An arginine sits in a loop near the start of this target's chain, offering a binder both a positive charge and a long flank to lean against. The target is a DUF2442 domain-containing protein from Pseudomonas, or possibly one domain of it, and the binder is an 80-residue minibinder. The structures and binding changes here come from a computer model assessing predicted interfaces, and none has been measured.

Target sequence: MASMKRPRLQAVQPHPGKRLELAFTNGQRFELDMSDALASHPGLAPLSKGKAFEGVTLGDGGWTVEWPELDIQIGADTLLLDALAQAAARRKHLCSVPEIALTLK

Starting binder: QEKNFLFGYNDFFKKKLKEIVEFFDEEKDDEELKKLPKEFYKFMEENKKSKKFFEKLDKFWEKYEDLFEEMINILQELQQ

Predicted complex (target, then binder):
């Protein structure tokens, strides 16, 4: 049976504002804002300090991202769904504002 | 103990999935695509404590592969 396997990460890169650029093995790419997660989850709070967030790397063959010096890991499935949810929330916001107004401003 | 790849995200994850469900209920007239987020929420509730969670998630993904691809493509375009 030729089915596409559940995607895992092939690349992760941190960006200013506690954002992650995610590249999945299915060719999909996402920008994920982690500010809310870092503020809401005590286990992730150390990532808000200094340059800690920038230490992110792929873990477990792309099934996680990790911060090895802090012993923090987040699953690729969690990141994917969070990225999709953020995209859905952004679409809901744009539907409240005329698209032409966004392109002319 | 096995690492919880959903660590710290259980309630947050459910909230985010609910937002996806609401988006597709409101914004798309595609009954099959609307089905996916609802089935995924049900899958998560039924399997969140399973020791075989990731094995079951792989099978769930295979079952809905075409819908996952469509959902992801739609939502990824919204990030542009």
């Amino acid at each position: 049976m030729a089915s596409m396997k559940r995607p895992r990460l092939q690349a992760v890169q941190p960006h200013p504002g506690k954002r992650l650029e995610l590249a999945f093995t299915n060719g999909q790419r996402f920008e994920l804002d982690m500010s809310d997660a870092l503020a809401s989850h005590p286990g992730l709070a150390p990532l808000s300090k200094g340059k800690a967030f920038e230490g992110v790397t792929l873990g477990d063959g792309g099934w996680t991202v990790e911060w090895p010096e802090l012993d923090i890991q987040i699953g690729a499935d969690t990141l994917l769904l969070d990225a999709l949810a953020q995209a859905a929330a952004r679409r809901k916001h744009l539907c409240s504002v005329p698209e032409i107004a966004l392109t002319l401003k | 103990q096995e690492k919880n790849f959903l660590f710290g995200y259980n309630d947050f994850f459910k909230k985010k999935l609910k937002e996806i469900v609401e988006f597709f209920d409101e914004e798309k007239d595609d009954e099959e695509l609307k089905k996916l987020p609802k089935e995924f929420y049900k899958f998560m509730e039924e399997n969140k404590k399973s020791k075989k969670f990731f094995e079951k998630l792989d099978k769930f993904w295979e079952k809905y592969e075409d819908l996952f691809e469509e959902m992801i493509n739609i939502l990824q375009e919204l990030q542009q």

The binder meets the target with a short strand and its first and third helices. Each round makes one or two substitutions in the best design so far, which we call the reference.

In round one, changing L to F at position 57 is predicted to help binding. This residue, in the binder's third helix, already rests against that arginine, the target's R6. The phenylalanine keeps the contact and also reaches the target's D77, while binder E65 picks up target K5. A broad, flat ring probably covers this surface better than leucine does. F57 joins the reference.

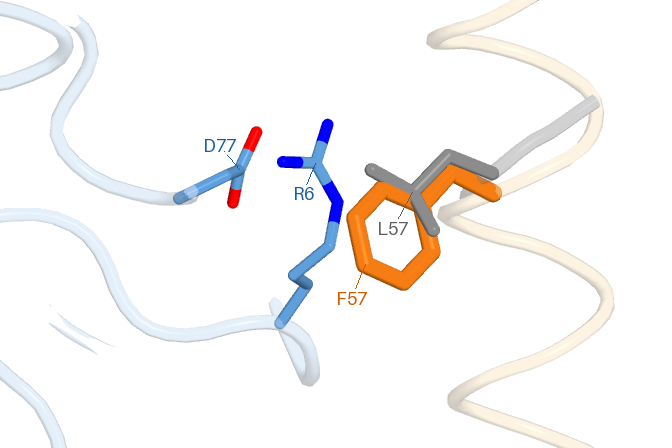
L to F at binder position 57 beside target R6 and D77, with the old side chain in gray, the new one in orange and target residues in blue. Throughout, dashed lines are the polar contacts of just the one model drawn; some don't hold up in repeat predictions, and the text doesn't count them.

With W to Y at position 61, the binder's hold is expected to loosen. One helical turn along from F57, the tryptophan lies against the target's K5, R6, P7 and L80 and hydrogen bonds to the backbone of K5. Tyrosine loses both the hydrogen bond and L80, and the binder shifts. The larger ring system and its NH seem to suit this spot, so W61 stays.

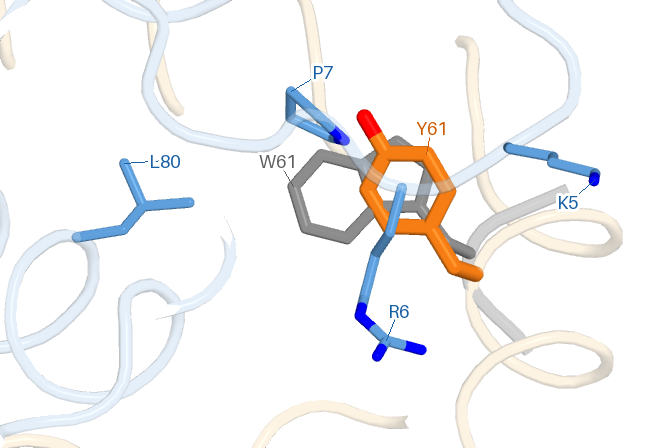
W to Y at position 61, with target K5, R6, P7 and L80.

Grafting K to I at position 16 onto the reference weakens its predicted grip. The lysine, in the first helix, runs alongside the target's L81, D82 and A85 and forms a salt bridge with D82. Isoleucine offers grease without the charge, which may be why the model cannot place this variant reliably.

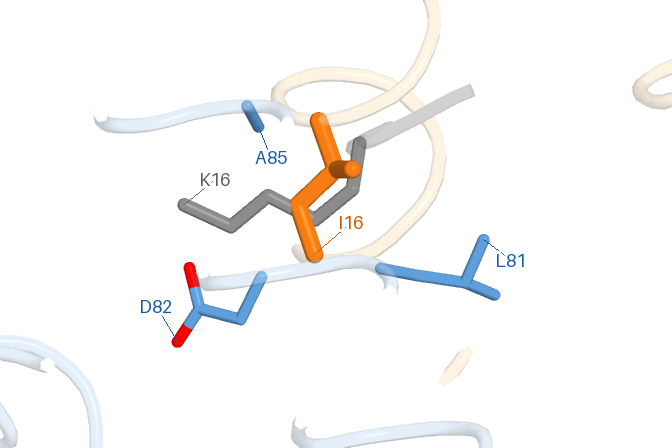
K to I at position 16, with target L81, D82 and A85.

A variant with L to F at position 6 and Q to S at position 79 is predicted to perform worse than the reference. The binder's L6 sits in its strand against target Q73 and I74, and its Q79 touches target R90 from the end of the third helix. No dependable pose emerges. The ring might crowd the strand, or serine might fall short of R90, but the pair cannot be separated.

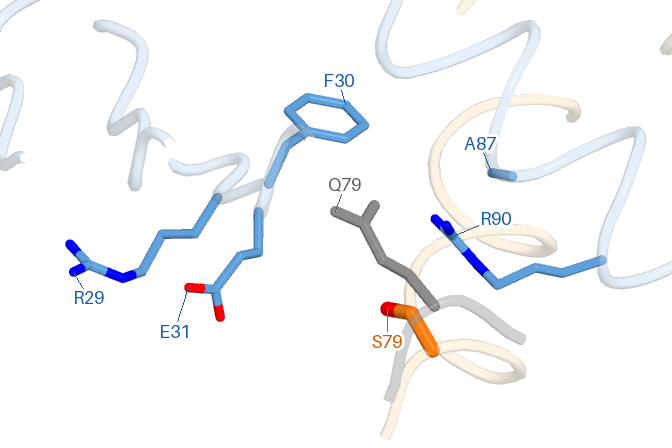
Q to S at position 79, overlaid on the earlier pose near target F30, A87 and R90.

Changing E to Y at position 2 together with E to F at position 26 hurts predicted binding badly. The binder's E2 is in a loop with no consistent target contact, whereas E26, in the first helix, makes a salt bridge with the target's K92. The variant's placement is uncertain. Losing that charge pair is a plausible cause, though neither substitution is tested alone.

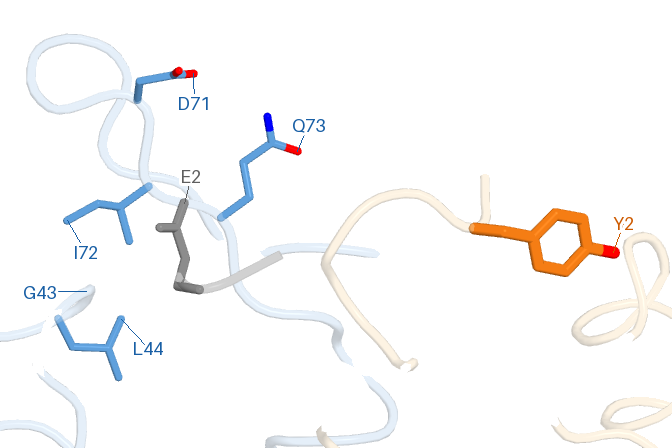
E to Y at position 2, overlaid on the earlier pose near target G43, L44, D71, I72 and Q73.

With L to E at position 17 and Q to R at position 76, the modelled hold loosens sharply. In the reference, L17 in the first helix leans on the target's L81, while Q76 in the third hydrogen bonds to the backbone of target R29 and touches F30. The model finds no convincing arrangement for the variant. A charge against a leucine could be costly, as could a bulky arginine in place of a neutral amide, and either or both may be responsible.

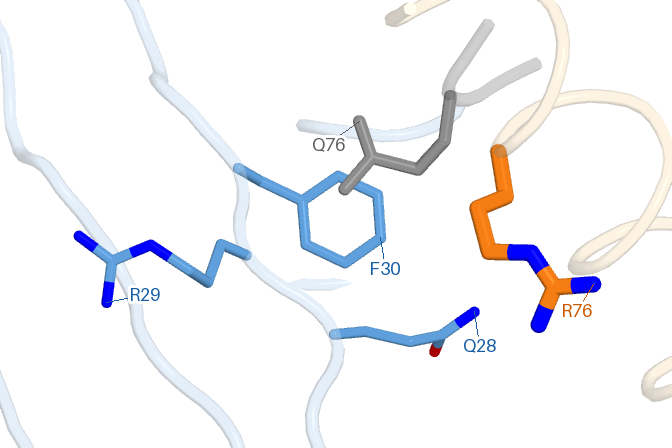
Q to R at position 76, with target Q28, R29 and F30.

Putting F to H at position 23 into the reference greatly weakens its predicted grip. This first-helix phenylalanine lies across the target's A88, R91 and K92, where a methyl group and two long side-chain stems offer a nonpolar surface. Histidine is smaller and more polar, likely a poor match, and it leaves the binding pose unresolved.

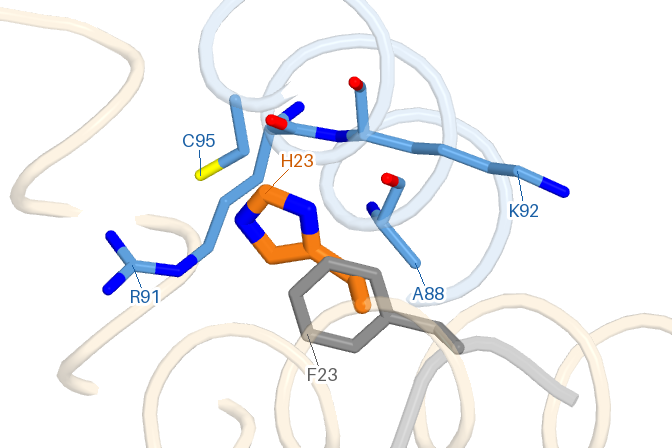
F to H at position 23, overlaid on the earlier pose with target A88, R91, K92 and C95.

The variant with F to R at position 12 is expected to perform far worse than the reference. From the first helix, F12 nestles among the target's H41, T78 and D82. Arginine could in principle pair with D82, yet no trustworthy pose appears. A flexible, charged chain apparently cannot stand in for the ring.

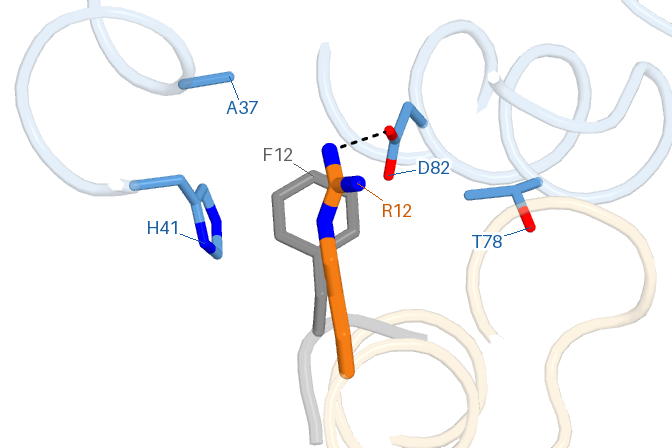
F to R at position 12, with target A37, H41, T78 and D82.

The change from F to L at position 12 also does heavy damage to predicted binding. Leucine keeps a hydrophobic group on offer to the target's H41, T78 and D82, but the model again fails to settle on a complex. Together, the two variants suggest that the size and flat shape of phenylalanine matter here.

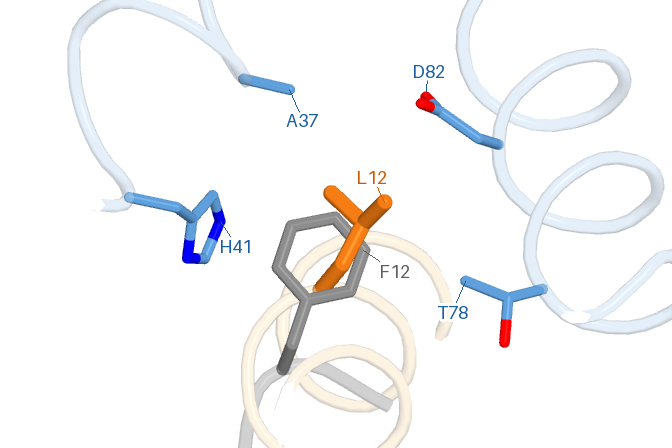
F to L at position 12, with target A37, H41, T78 and D82.

Given F to Y at position 23, the binder's hold is predicted to slacken. Tyrosine still touches the target's A88 and R91, but loses K92. The pose moves, and binder E65 parts from target K5. The penalty is milder than with histidine, and both results fit a patch that prefers a wholly nonpolar ring.

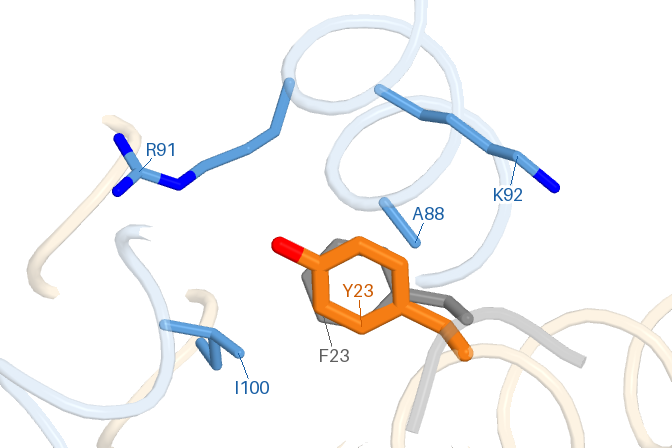
F to Y at position 23, with target A88, R91, K92 and I100.

Introducing D to Q at position 58 loosens the computed grip a great deal. The aspartate, next to F57 in the third helix, forms a salt bridge with the target's R6. Glutamine can hydrogen bond but has no negative charge, a likely reason the variant has no well-defined pose.

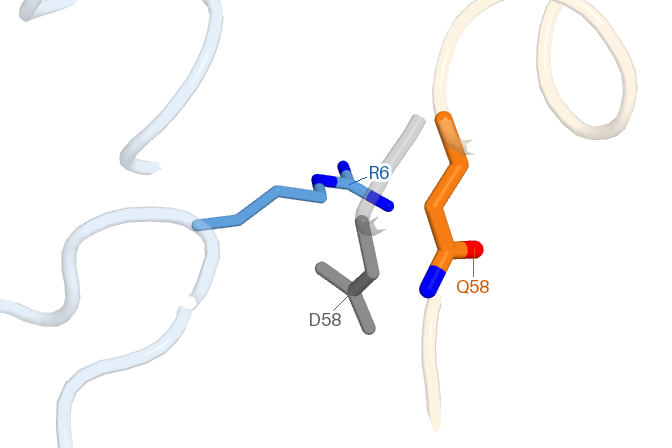
D to Q at position 58, with target R6.

A variant carrying K to I at position 28 and D to K at position 29 is predicted to perform better than the reference. Both sit in the loop after the first helix, and neither original residue touches the target consistently. I28 does not either, and K29 only grazes the target's L104. Meanwhile, binder W61 and E65 lose contact with target K5. These contacts do not explain the gain, and neither substitution can claim it alone. Both are carried forward.

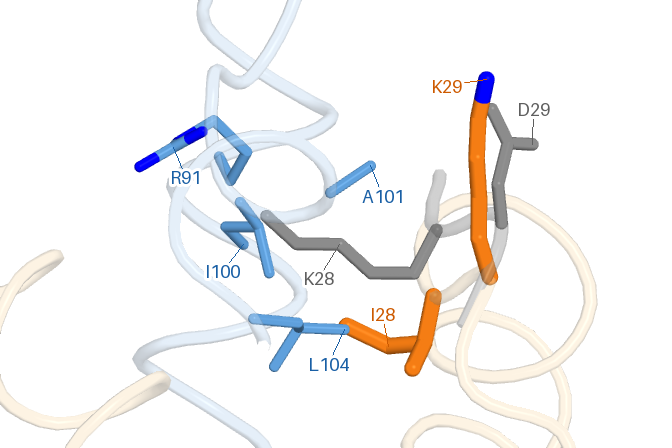
K to I at position 28 and D to K at position 29, near target R91, I100, A101 and L104.

Swapping W to E at position 61 is predicted to hurt binding severely. In the current reference, the tryptophan covers the target's R6 and P7. Glutamate might seem a natural partner for an arginine, but the model cannot seat this variant with any confidence. As with tyrosine, the result points to a need for tryptophan's broad surface.

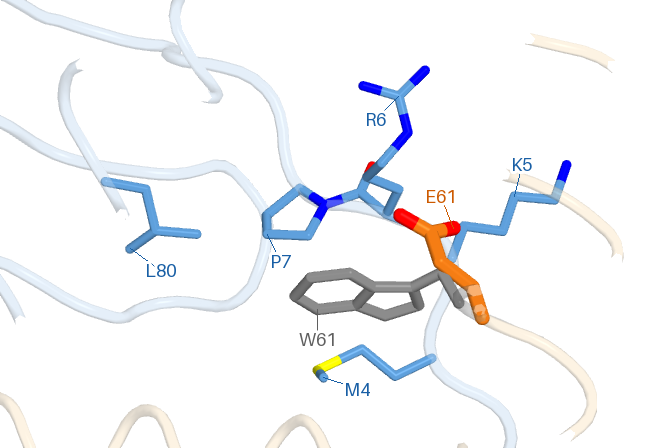
W to E at position 61, overlaid on the earlier pose with target M4, K5, R6, P7 and L80.

With D to L at position 58, the expected hold becomes far weaker. Leucine is close to aspartate in shape but cannot form the salt bridge with the target's R6, and no reliable complex results. Nonpolar contact with the arginine seems no replacement for pairing with its charge.

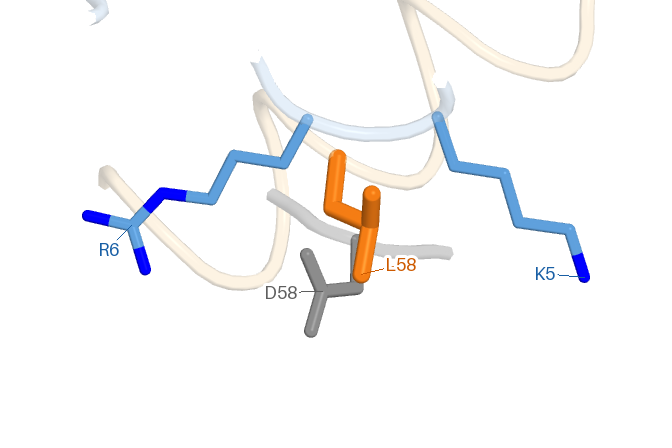
D to L at position 58, with target K5 and R6.

Grafting D to S at position 58 onto the reference likewise costs much of its predicted grip. Serine is small and polar, yet it too leaves the pose in doubt. An amide, a hydrocarbon and a hydroxyl have now all fared badly here, and what they share is the lack of a negative charge for the target's R6.

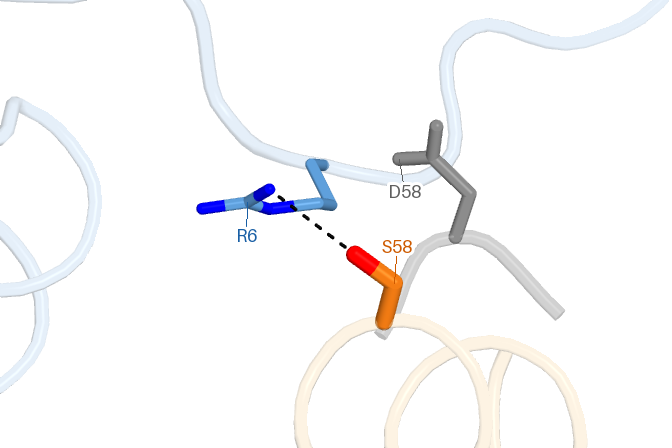
D to S at position 58, with target R6.

The variant with D to R at position 66 performs on par with the reference in the model. This third-helix aspartate only brushes the target's M1, and the arginine finds no lasting partner. A position so peripheral can apparently take either charge. The reference keeps D66.

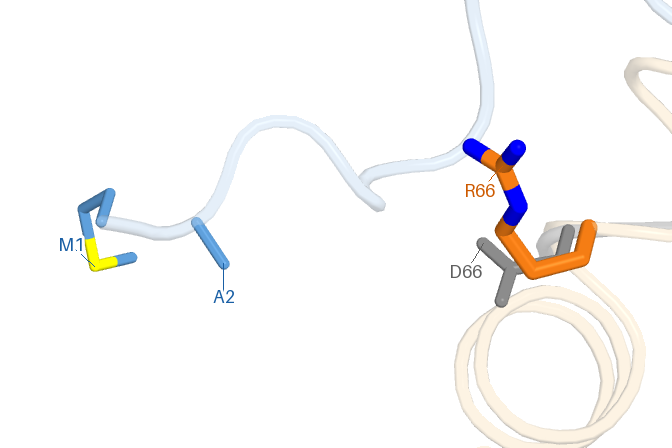
D to R at position 66, near target M1 and A2.

Changing K to S at position 3 helps predicted binding. In the loop just before the binder's strand, the lysine makes glancing contact with the target's T64, and the serine does the same with G43. The larger difference is next door: binder N4 and L6 gain backbone hydrogen bonds with the target's Q73, and binder F5 now rests against that residue. The smaller side chain may let the two strands pair more closely. S3 enters the reference.

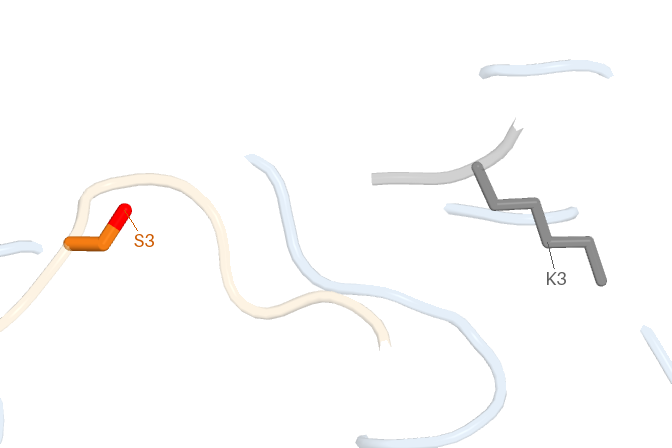
K to S at position 3, with the old binder overlaid on the new pose and no target residue near enough to draw.

With N to F at position 4, the binder's hold is predicted to tighten. The asparagine engages the target through a backbone hydrogen bond to Q73. Phenylalanine keeps that bond, adds one to the target's D71, and sets its ring against H41, G43 and L44. Binder S3 now hydrogen bonds to D71 and binder L6 reaches T78, although F7 loses the target's G75 and Q79 loses its A87. The ring probably anchors the strand on a patch that asparagine left unused. F4 is kept.

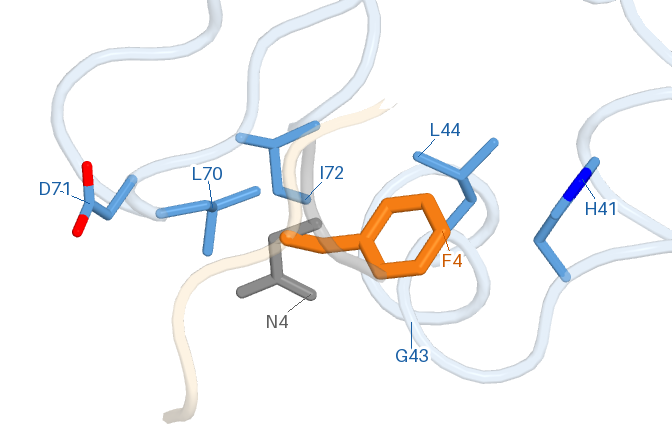
N to F at position 4, with target H41, G43, L44, L70, D71 and I72.

That variant is the best design overall, with a confidently modelled interface and predicted binding far better than at the start. It carries S3, F4, I28, K29 and F57.

Final binder: QESFFLFGYNDFFKKKLKEIVEFFDEEIKDEELKKLPKEFYKFMEENKKSKKFFEKFDKFWEKYEDLFEEMINILQELQQ

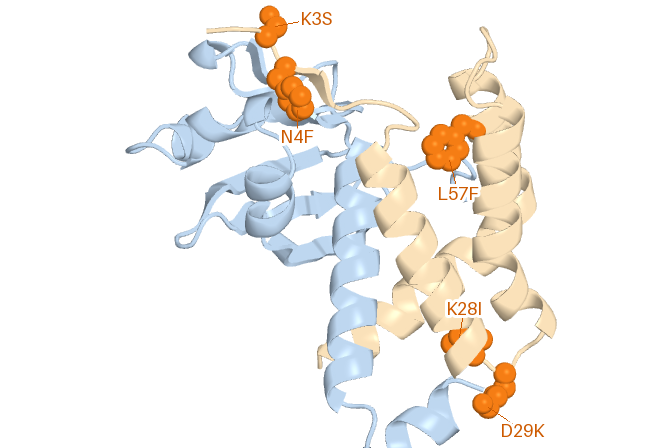
The final complex, with the target in pale blue, the binder in pale orange and the side chains that differ from the start as orange spheres.

The predictions favor a binder that surrounds the target's R6 with an acid at position 58, a phenylalanine at 57 and a tryptophan at 61. They also favor a strand that pairs its backbone with the target's D71, Q73 and G75, with a small serine at position 3 and a phenylalanine at 4 against target H41, G43 and L44.

Along the first helix, the preference is for phenylalanine at 12, beside target H41 and T78, and at 23, across target A88, R91 and K92, with lysine at 16 to meet target D82. Binder L17, I20, I72 and L75 cover the nonpolar target surface from L81 to A88, though none is tested on its own. I28 and K29 are favored as a pair, for reasons that remain unclear.

What the predictions discourage is neutralizing position 58, trading the charge at 16 for a hydrophobe, or replacing the rings at 12, 23 and 61 with anything smaller or more polar, even a close chemical relative.